A nanobody against a single-stranded DNA-binding protein

The surface covered by this nanobody, on a single-stranded DNA-binding protein from Lactobacillales, comprised a strand with exposed backbone, the start of a neighboring helix, and a polar loop leading to a hydrophobic helix near the C-terminus.

The target sequence: MNQFSGIGRVVRQIELIETPQGNNVINNVLAIPKRRNTNEQSADFIPFVVWGKTAELMHQYVKKGHQIGVSGHFQSRHYTNKQEQTVYVVELVVESITFTQSHGSDREDSDLTPESLAELFQ

The starting nanobody: EVQLQASGGGFVQPGGSLRLSCAASGATSSNYAVGWFRQAPGKEREFVSAITVLDRTYHYYADSVKGRFTISRDNSKNTVYLQMNSLRAEDTATYYCAWRSLVLDSDSRAYWGQGTQVTVSS

Computed backbone of the complex, before any changes:
């Protein structure tokens, strides 16, 4: 079983990039509040990737600083750095995104507005 | 597969009222939106109203219908209603309902019902 579920805030501006193979991708970071009784470190910063249609939807409707629910799985990848060493990284692959904010009404600063809702149906 | 049945259209005099219904079947998401759209001949389809179900239920209206139209939901019947009061000639259009999950993933899409005609004329 390789499953992640979490709630966090999007740290960077969301940029949709097309790979040479024609696949859409977003790379970003999810800030997840730490669950500690001390006053240490306020958040864990979890790099994530999202692909394809889910990435397109994220790019359209989610902004930097928004709180989102995500589900997905971890995977590892590796690359060779300038010192010709193999570097392994672990990243979160996001499979689904859920709106978590309760401000879907007529407030103008919410994730869901009449305009964004109309676009979601198209 | 989500299937939608829109009903309740008809002829009505200016100032009259109609209630449209949008019955959904096959919907399994607990976080979703239902929207009403309308299209008059020779015009683009326009947003009328929407209801979203997240942590609670939220209601949205186009400026042209605020105060005259009320959207509501019956959980027991999986049905969304649009109460249209104080109808005007410019409300004449084919009305469509649409459904979509607010959980964004690779299968995310909107589903559309067939239209129901609303004609406001003396």
């Amino acid at each position: 079983m390789n499953q992640f579920s979490g709630i966090g805030r999007v740290v960077r501006q969301i940029e949709l990039i097309e790979t040479p193979q024609g696949n859409n991708v977003i790379n970003n970071v999810l800030a997840i509040p730490k669950r500690r009784n001390t006053n240490e470190q306020s958040a864990d910063f979890i790099p994530f990737v999202v692909w394809g249609k889910t990435a397109e939807l994220m790019h359209q409707y989610v902004k930097k600083g928004h709180q989102i629910g995500v589900s997905g799985h971890f995977q590892s990848r590796h690359y060779t750095n300038k010192q010709e060493q193999t570097v392994y990284v672990v990243e979160l692959v996001v499979e689904s995104i859920t709106f978590t904010q309760s401000h879907g009404s007529d407030r103008e600063d919410s994730d869901l507005t009449p305009e964004s809702l109309a676009e979601l149906f198209q | 597969e989500v299937q939608l049945q829109a009903s309740g259209g008809g002829f009505v005099q200016p100032g009259g009222s109609l209630r449209l219904s949008c019955a959904a079947s096959g919907a399994t998401s607990s976080n979703y939106a239902v929207g009403w759209f309308r299209q008059a001949p020779g015009k683009e389809r326009e947003f009328v109203s929407a209801i979203t179900v997240l942590d609670r239920t939220y209601h949205y209206y186009a400026d042209s219908v605020k105060g005259r139209f009320t959207i509501s939901r019956d959980n027991s019947k999986n049905t969304v209603y649009l109460q249209m009061n104080s109808l005007r000639a410019e409300d004449t259009a084919t009305y469509y309902c649409a459904w979509r999950s607010l959980v964004l993933d690779s299968d995310s899409r909107a589903y559309w019902g067939q239209g129901t005609q609303v004609t406001v004329s003396s």

All structures and binding changes were computed rather than measured, and reflect how a structure prediction model rated each mutant's interface. Numbering is sequential along each chain and follows no antibody scheme. Substitutions were always made in the binder, on the best design so far, called the working design.

At the start, the binder's CDR3 ran along the target's strand from Ser96 to Thr98 and reached target Lys53, Thr54 and Leu57. Framework and loop residues of the binder together surrounded the target's helix from Pro114 to Phe121.

The first mutant combined A98D and R109W in CDR3. Ala98 had rested against target Phe121, while Arg109 had only grazed target Lys53. Predicted affinity fell sharply, and the model could not place the binder with confidence. Burying a carboxylate against a phenyl ring was a plausible cause, though the tryptophan may have contributed.

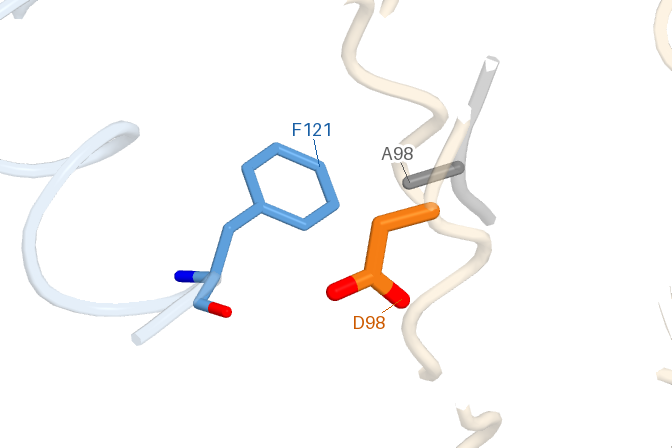
A98D is shown beside target Phe121, with the old side chain gray, the new one orange and the target blue. Dashes in these pictures mark polar contacts in a single prediction; the text follows the consensus of the predictions, so the two can differ.

L54R in CDR2 was paired with L104H in CDR3. Both leucines had touched target Phe99, and Leu104 had also met target Leu57 while its backbone hydrogen-bonded to that of target Ile97. Predicted binding was reduced. No reliable pose emerged, but both substitutions put polar groups where hydrocarbon had covered a hydrophobic surface.

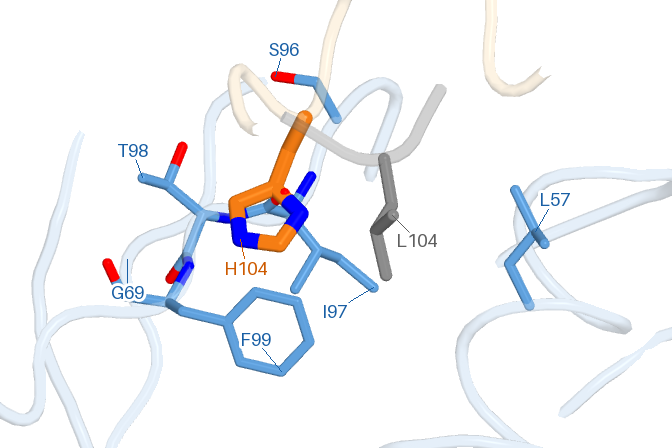
L104H is laid onto the earlier design's pose, near target Leu57, Ile97 and Phe99.

Another mutant joined A33M in CDR1 to D105Y in CDR3. Ala33 had contacted target Phe121, and Asp105 had lain against target Ser96. By the model, this mutant was less likely to bind. Its placement was uncertain, so crowding by either larger side chain remained only a possible explanation.

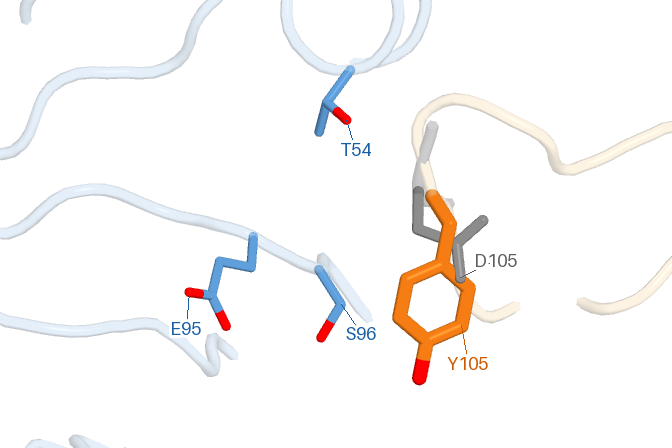
D105Y is shown with target Thr54, Glu95 and Ser96.

R100N and S108N both altered CDR3. Arg100 had leaned on target Leu120 and Phe121 and hydrogen-bonded to the Leu120 backbone, while the backbone of Ser108 had bonded to target Lys53. Predicted binding was essentially unchanged, and the mutant was set aside. The asparagines preserved these interactions, Asn108 reached target Leu57, and binder Leu104 added packing against target Tyr61 and Ile97. Position 100 apparently did not require a positive charge.

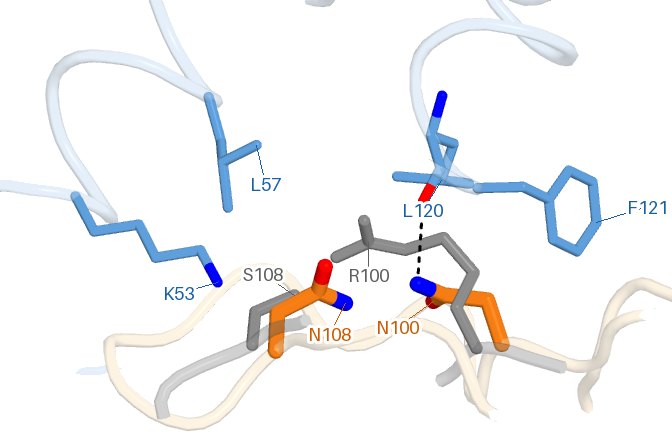
R100N and S108N are shown with target Lys53, Leu57, Leu120 and Phe121.

R56S in CDR2 came with L102M in CDR3. Arg56 had made no consistent contact, and Leu102 had touched target Phe99. The calculation favored neither version, so the starting nanobody remained the working design. Ser56 also found no partner, while Met102 kept target Phe99 and extended to target Leu120. One flexible hydrophobic side chain seemed to stand in for another, and the extra contact brought no evident gain.

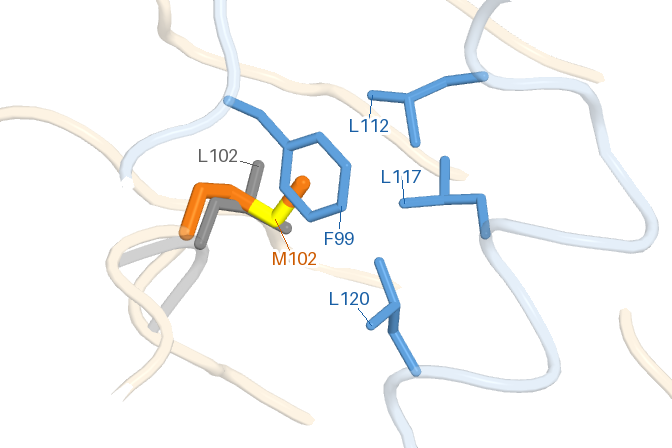
L102M is shown among target Phe99, Leu112, Leu117 and Leu120.

L54I and D55H changed adjacent CDR2 residues. Leu54 had lain against target Phe99, and Asp55 had brushed target Ser102. The modelled interface improved, and this mutant became the working design. Ile54 now met target Gln101, while His55 had no steady partner. These contacts did not explain the gain, although removing a negative charge near the target's acidic loop might have helped.

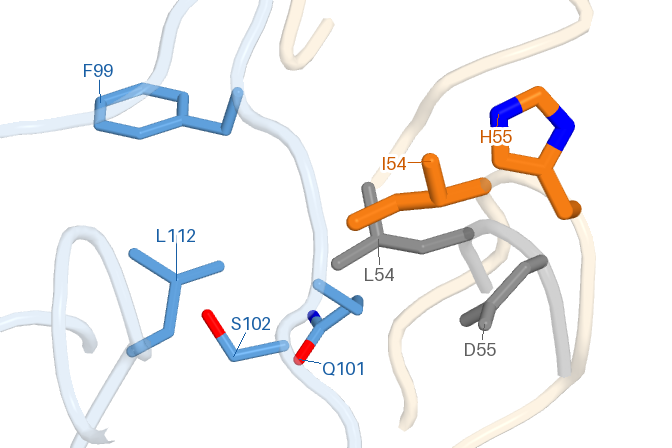
L54I and D55H are shown with target Phe99, Gln101, Ser102 and Leu112.

A50F and Y58F in CDR2 were combined with L104S. Ala50 had skimmed target Leu117, Tyr58 had contacted target Gln101, and Leu104 had nestled among target Leu57, Ile97 and Phe99. Predicted binding was greatly reduced, with no dependable pose. Serine probably left the hydrophobic patch uncovered, and a phenyl ring at position 50 may have been too bulky.

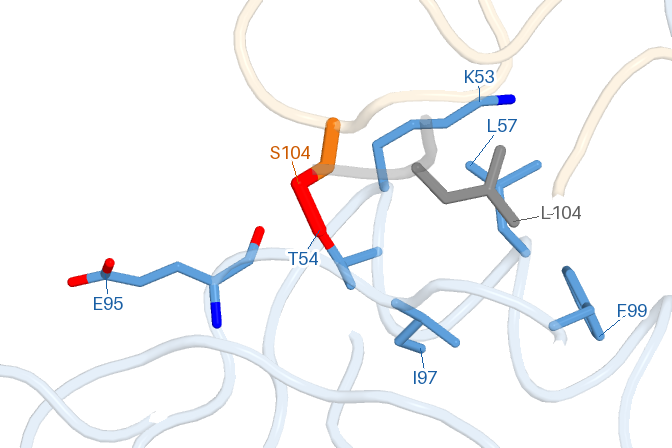
L104S is shown near target Leu57, Ile97 and Phe99.

Y58R and D105S followed, replacing the tyrosine against target Gln101 and the aspartate against target Ser96. Predicted affinity rose, and both substitutions entered the working design. Arg58 only grazed target Gln101 and Ser110, Ser105 stayed on target Ser96, and the binder's framework Trp112 lost its hydrogen bond to the backbone of target Phe121. Charge offered a likelier explanation than contacts: both substitutions made the binder more positive, facing a surface that included target Glu95, Glu108 and Asp109.

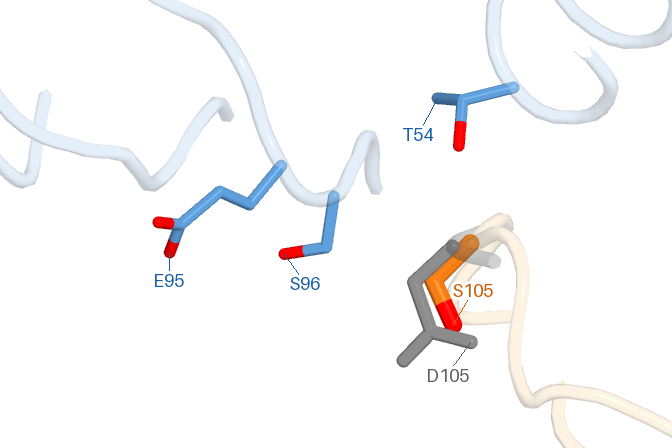
D105S is shown with target Thr54, Glu95 and Ser96.

The next mutant carried I54R, A98I and V103E. In the working design, Ile54 had spanned target Phe99, Thr100 and Gln101, Ala98 had met target Phe121, and Val103 had rested on target Thr98. The calculation strongly disfavored the combination and gave no trustworthy pose. Charges in place of nonpolar contacts, or a branched side chain crowding target Phe121, could each have been responsible.

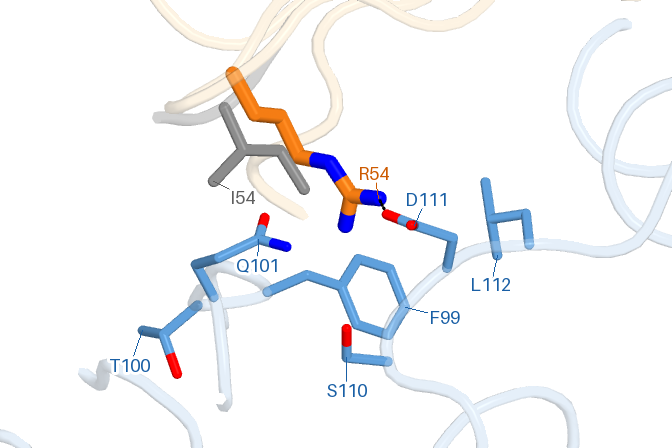
I54R is shown near target Phe99, Thr100, Gln101 and Leu112.

A33R and G35S in CDR1 accompanied L104D. Ala33 had touched target Phe121, Gly35 had lain just within reach of that ring, and Leu104 had contacted target Leu57, Tyr61 and Phe99. The mutant was far less likely to bind, by the model, and its position was unresolved. Each of these hydrophobic regions would have faced a charged group, which is costly to strip of water.

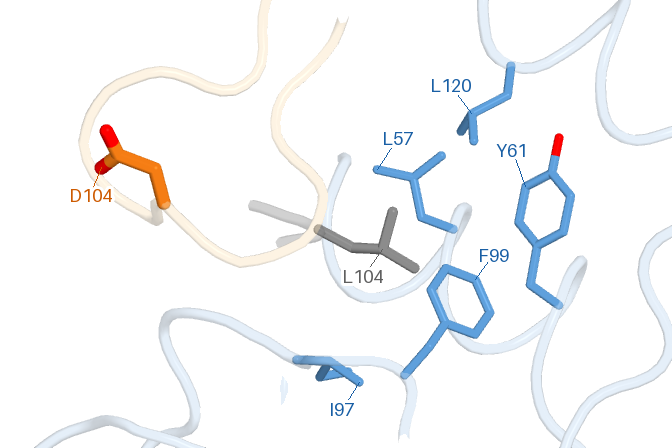
L104D is laid onto the earlier design's pose, among target Leu57, Tyr61, Ile97 and Phe99.

R56T, S105G and A110V were made together. The backbone of Arg56 had by now formed a hydrogen bond to target Gln101, Ser105 had touched target Ser96, and Ala110 had met target Phe121. The modelled interface deteriorated markedly. Thr56 lost the bond, Gly105 made only glancing contacts, and Val110 stayed against target Phe121. Despite some new contacts elsewhere, binder Phe47, Thr52 and Leu102 parted from target Ala118, Leu117 and Phe99, respectively. The larger valine or the more flexible glycine may have shifted the whole fit.

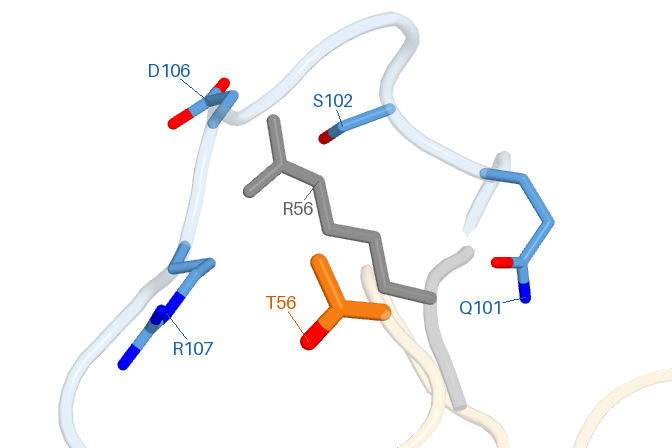
R56T is shown with the old binder laid onto the new pose, near target Gln101, Ser102, Asp106 and Arg107.

A50I, I54T and L104T formed another combination. Ala50 had scarcely reached target Leu117, Ile54 had covered target Phe99 through Gln101, and Leu104 had sat against target Leu57, Tyr61 and Phe99. Predicted affinity fell steeply, and no convincing pose was found. The shorter, more polar threonines probably covered target Phe99 poorly, although added bulk at position 50 could also have mattered.

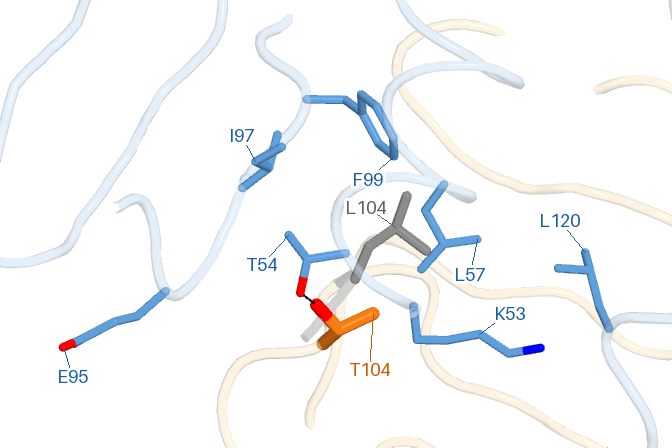
L104T is shown near target Thr54, Leu57, Ile97 and Phe99.

A50G, R100M and S106D came next. Ala50 had been at the edge of target Leu117, Arg100 had contacted target Leu120 and Phe121, and the backbone of Ser106 had bonded to target Thr54. Predicted binding was improved, and all three passed into the working design. Gly50 remained marginal, and Met100 kept the arginine's packing without its hydrogen bond. Asp106 retained the backbone bond and added hydrogen bonds to the backbone of target Lys53 and Thr54 and to the Thr54 side chain.

A carboxylate suits the start of a helix, where backbone NH groups lack partners, so this capping was an attractive explanation, though no mutant isolated it. Binder Phe47 also gained target Leu117, Tyr60 gained target Thr113, and the His55 backbone bonded to target Gln101, while Leu104 left target Tyr61.

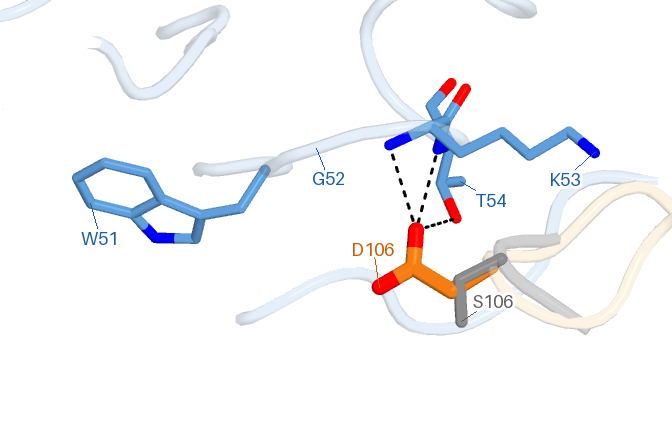
S106D is shown with target Trp51, Gly52, Lys53 and Thr54.

R58Y, S105T and D106P were then introduced. In the working design, Arg58 had formed a salt bridge with target Glu108, Ser105 had touched target Ser96, and Asp106 had capped the target helix. The calculation heavily disfavored this mutant. Tyr58 hydrogen-bonded to target Gln101 and spread over target Glu108 to Ser110, and Thr105 kept target Ser96, but Pro106 made only faint contact. Binder His55 and Arg56 lost their backbone bonds to target Gln101, and Val103 left target Thr98. Proline has neither a backbone NH nor a carboxylate, and losing the cap and salt bridge probably outweighed the tyrosine's broader packing.

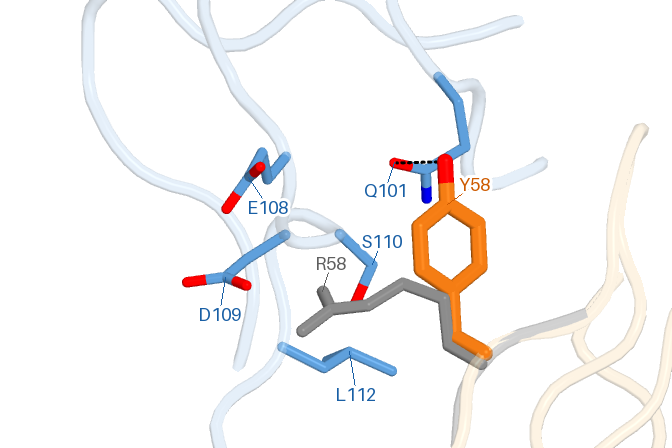
R58Y is shown with target Gln101, Glu108, Asp109 and Ser110.

N31L in CDR1 was joined by L104F and S105F. Asn31 had brushed target Thr98 and Phe99, Leu104 had lain against target Leu57 and Phe99, and Ser105 had met target Ser96. Predicted binding was much reduced, and the binder could not be reliably placed. Adjacent phenyl rings may have kept CDR3 from pairing with the target strand.

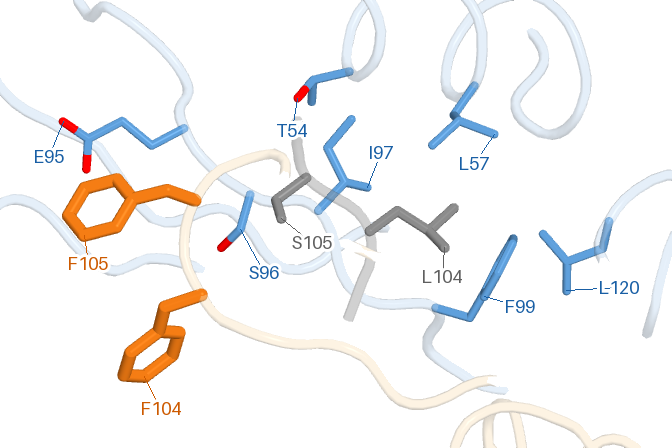
L104F and S105F are laid onto the earlier design's pose, near target Leu57, Ser96, Ile97 and Phe99.

L104F was also combined with G35K and D106I. Leu104 had the same partners as before, Gly35 had grazed target Phe121, and Asp106 had bonded to target Lys53 and Thr54. By the model, binding became far less likely, with no settled pose. Isoleucine could not supply the cap, and lysine brought bulk and charge toward target Phe121, so the phenylalanine could not be singled out.

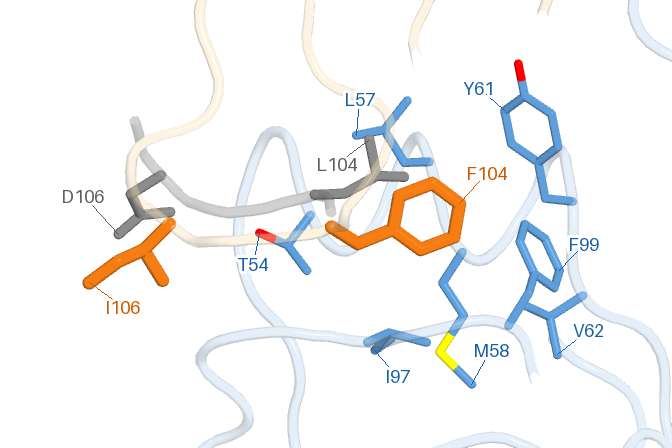
L104F and D106I are shown near target Thr54, Leu57, Tyr61 and Phe99.

A33I, G50V and H55S altered CDR1 and CDR2. Ala33 had contacted target Phe121, Gly50 had skimmed target Leu117, and the His55 backbone had bonded to target Gln101. Predicted affinity fell. Ile33 reached target Leu117, Leu120 and Phe121, Val50 lightly touched target Phe121, and Ser55 hydrogen-bonded to target Gln101. However, binder Phe47 lost target Leu117, and Tyr60 lost target Leu112 and Thr113, suggesting that the larger side chains pushed the helix away from the framework.

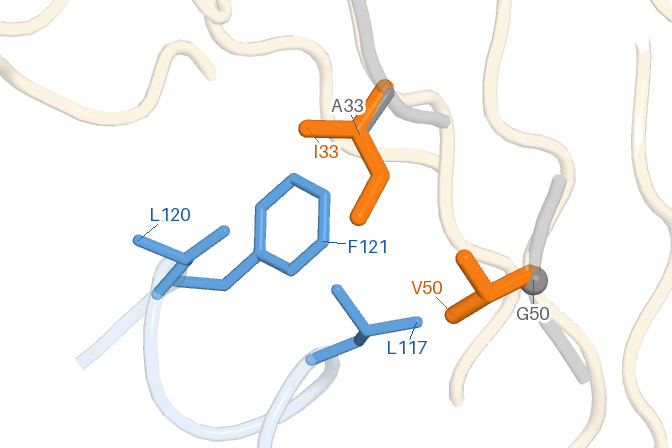
A33I and G50V are shown with target Leu117, Leu120 and Phe121.

The best design overall therefore carried A50G, L54I, D55H, Y58R, R100M, D105S and S106D. Its predicted binding was greatly improved over the start, and its interface was modelled with confidence.

The final sequence: EVQLQASGGGFVQPGGSLRLSCAASGATSSNYAVGWFRQAPGKEREFVSGITVIHRTRHYYADSVKGRFTISRDNSKNTVYLQMNSLRAEDTATYYCAWMSLVLSDDSRAYWGQGTQVTVSS

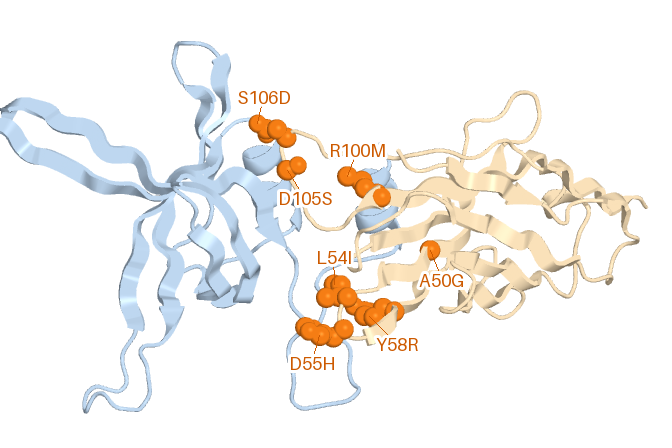
The final complex is shown with the target pale blue, the binder pale orange and side chains that differ from the start as orange spheres.

Along the target strand, the predictions favored a CDR3 that paired its backbone with target Ile97 and covered target Leu57 and Phe99 with aliphatic side chains, helped by Ile54 from CDR2. Binder position 102 accepted leucine or methionine. Every mutant that replaced Leu104 was disfavored, although each carried other substitutions too.

Around target Leu117 and Phe121, the predictions favored the binder's aromatic Phe37, Phe47, Tyr60 and Trp112, which were never varied, together with small residues at 33, 35, 50, 98 and 110 that appeared to leave room for the helix. Position 100 was more tolerant, with methionine in the best design.

At the polar edges, the favored binder had aspartate at 106 to cap the helix at target Lys53 and Thr54, arginine at 58 facing target Glu108, and histidine and serine in place of the acids at 55 and 105. Because substitutions came in groups, these preferences were inferences. The changes to avoid, by the calculation, were charge against the hydrophobic patches, extra bulk around target Phe121, and loss of the hydrogen bonds that held CDR3 to the target.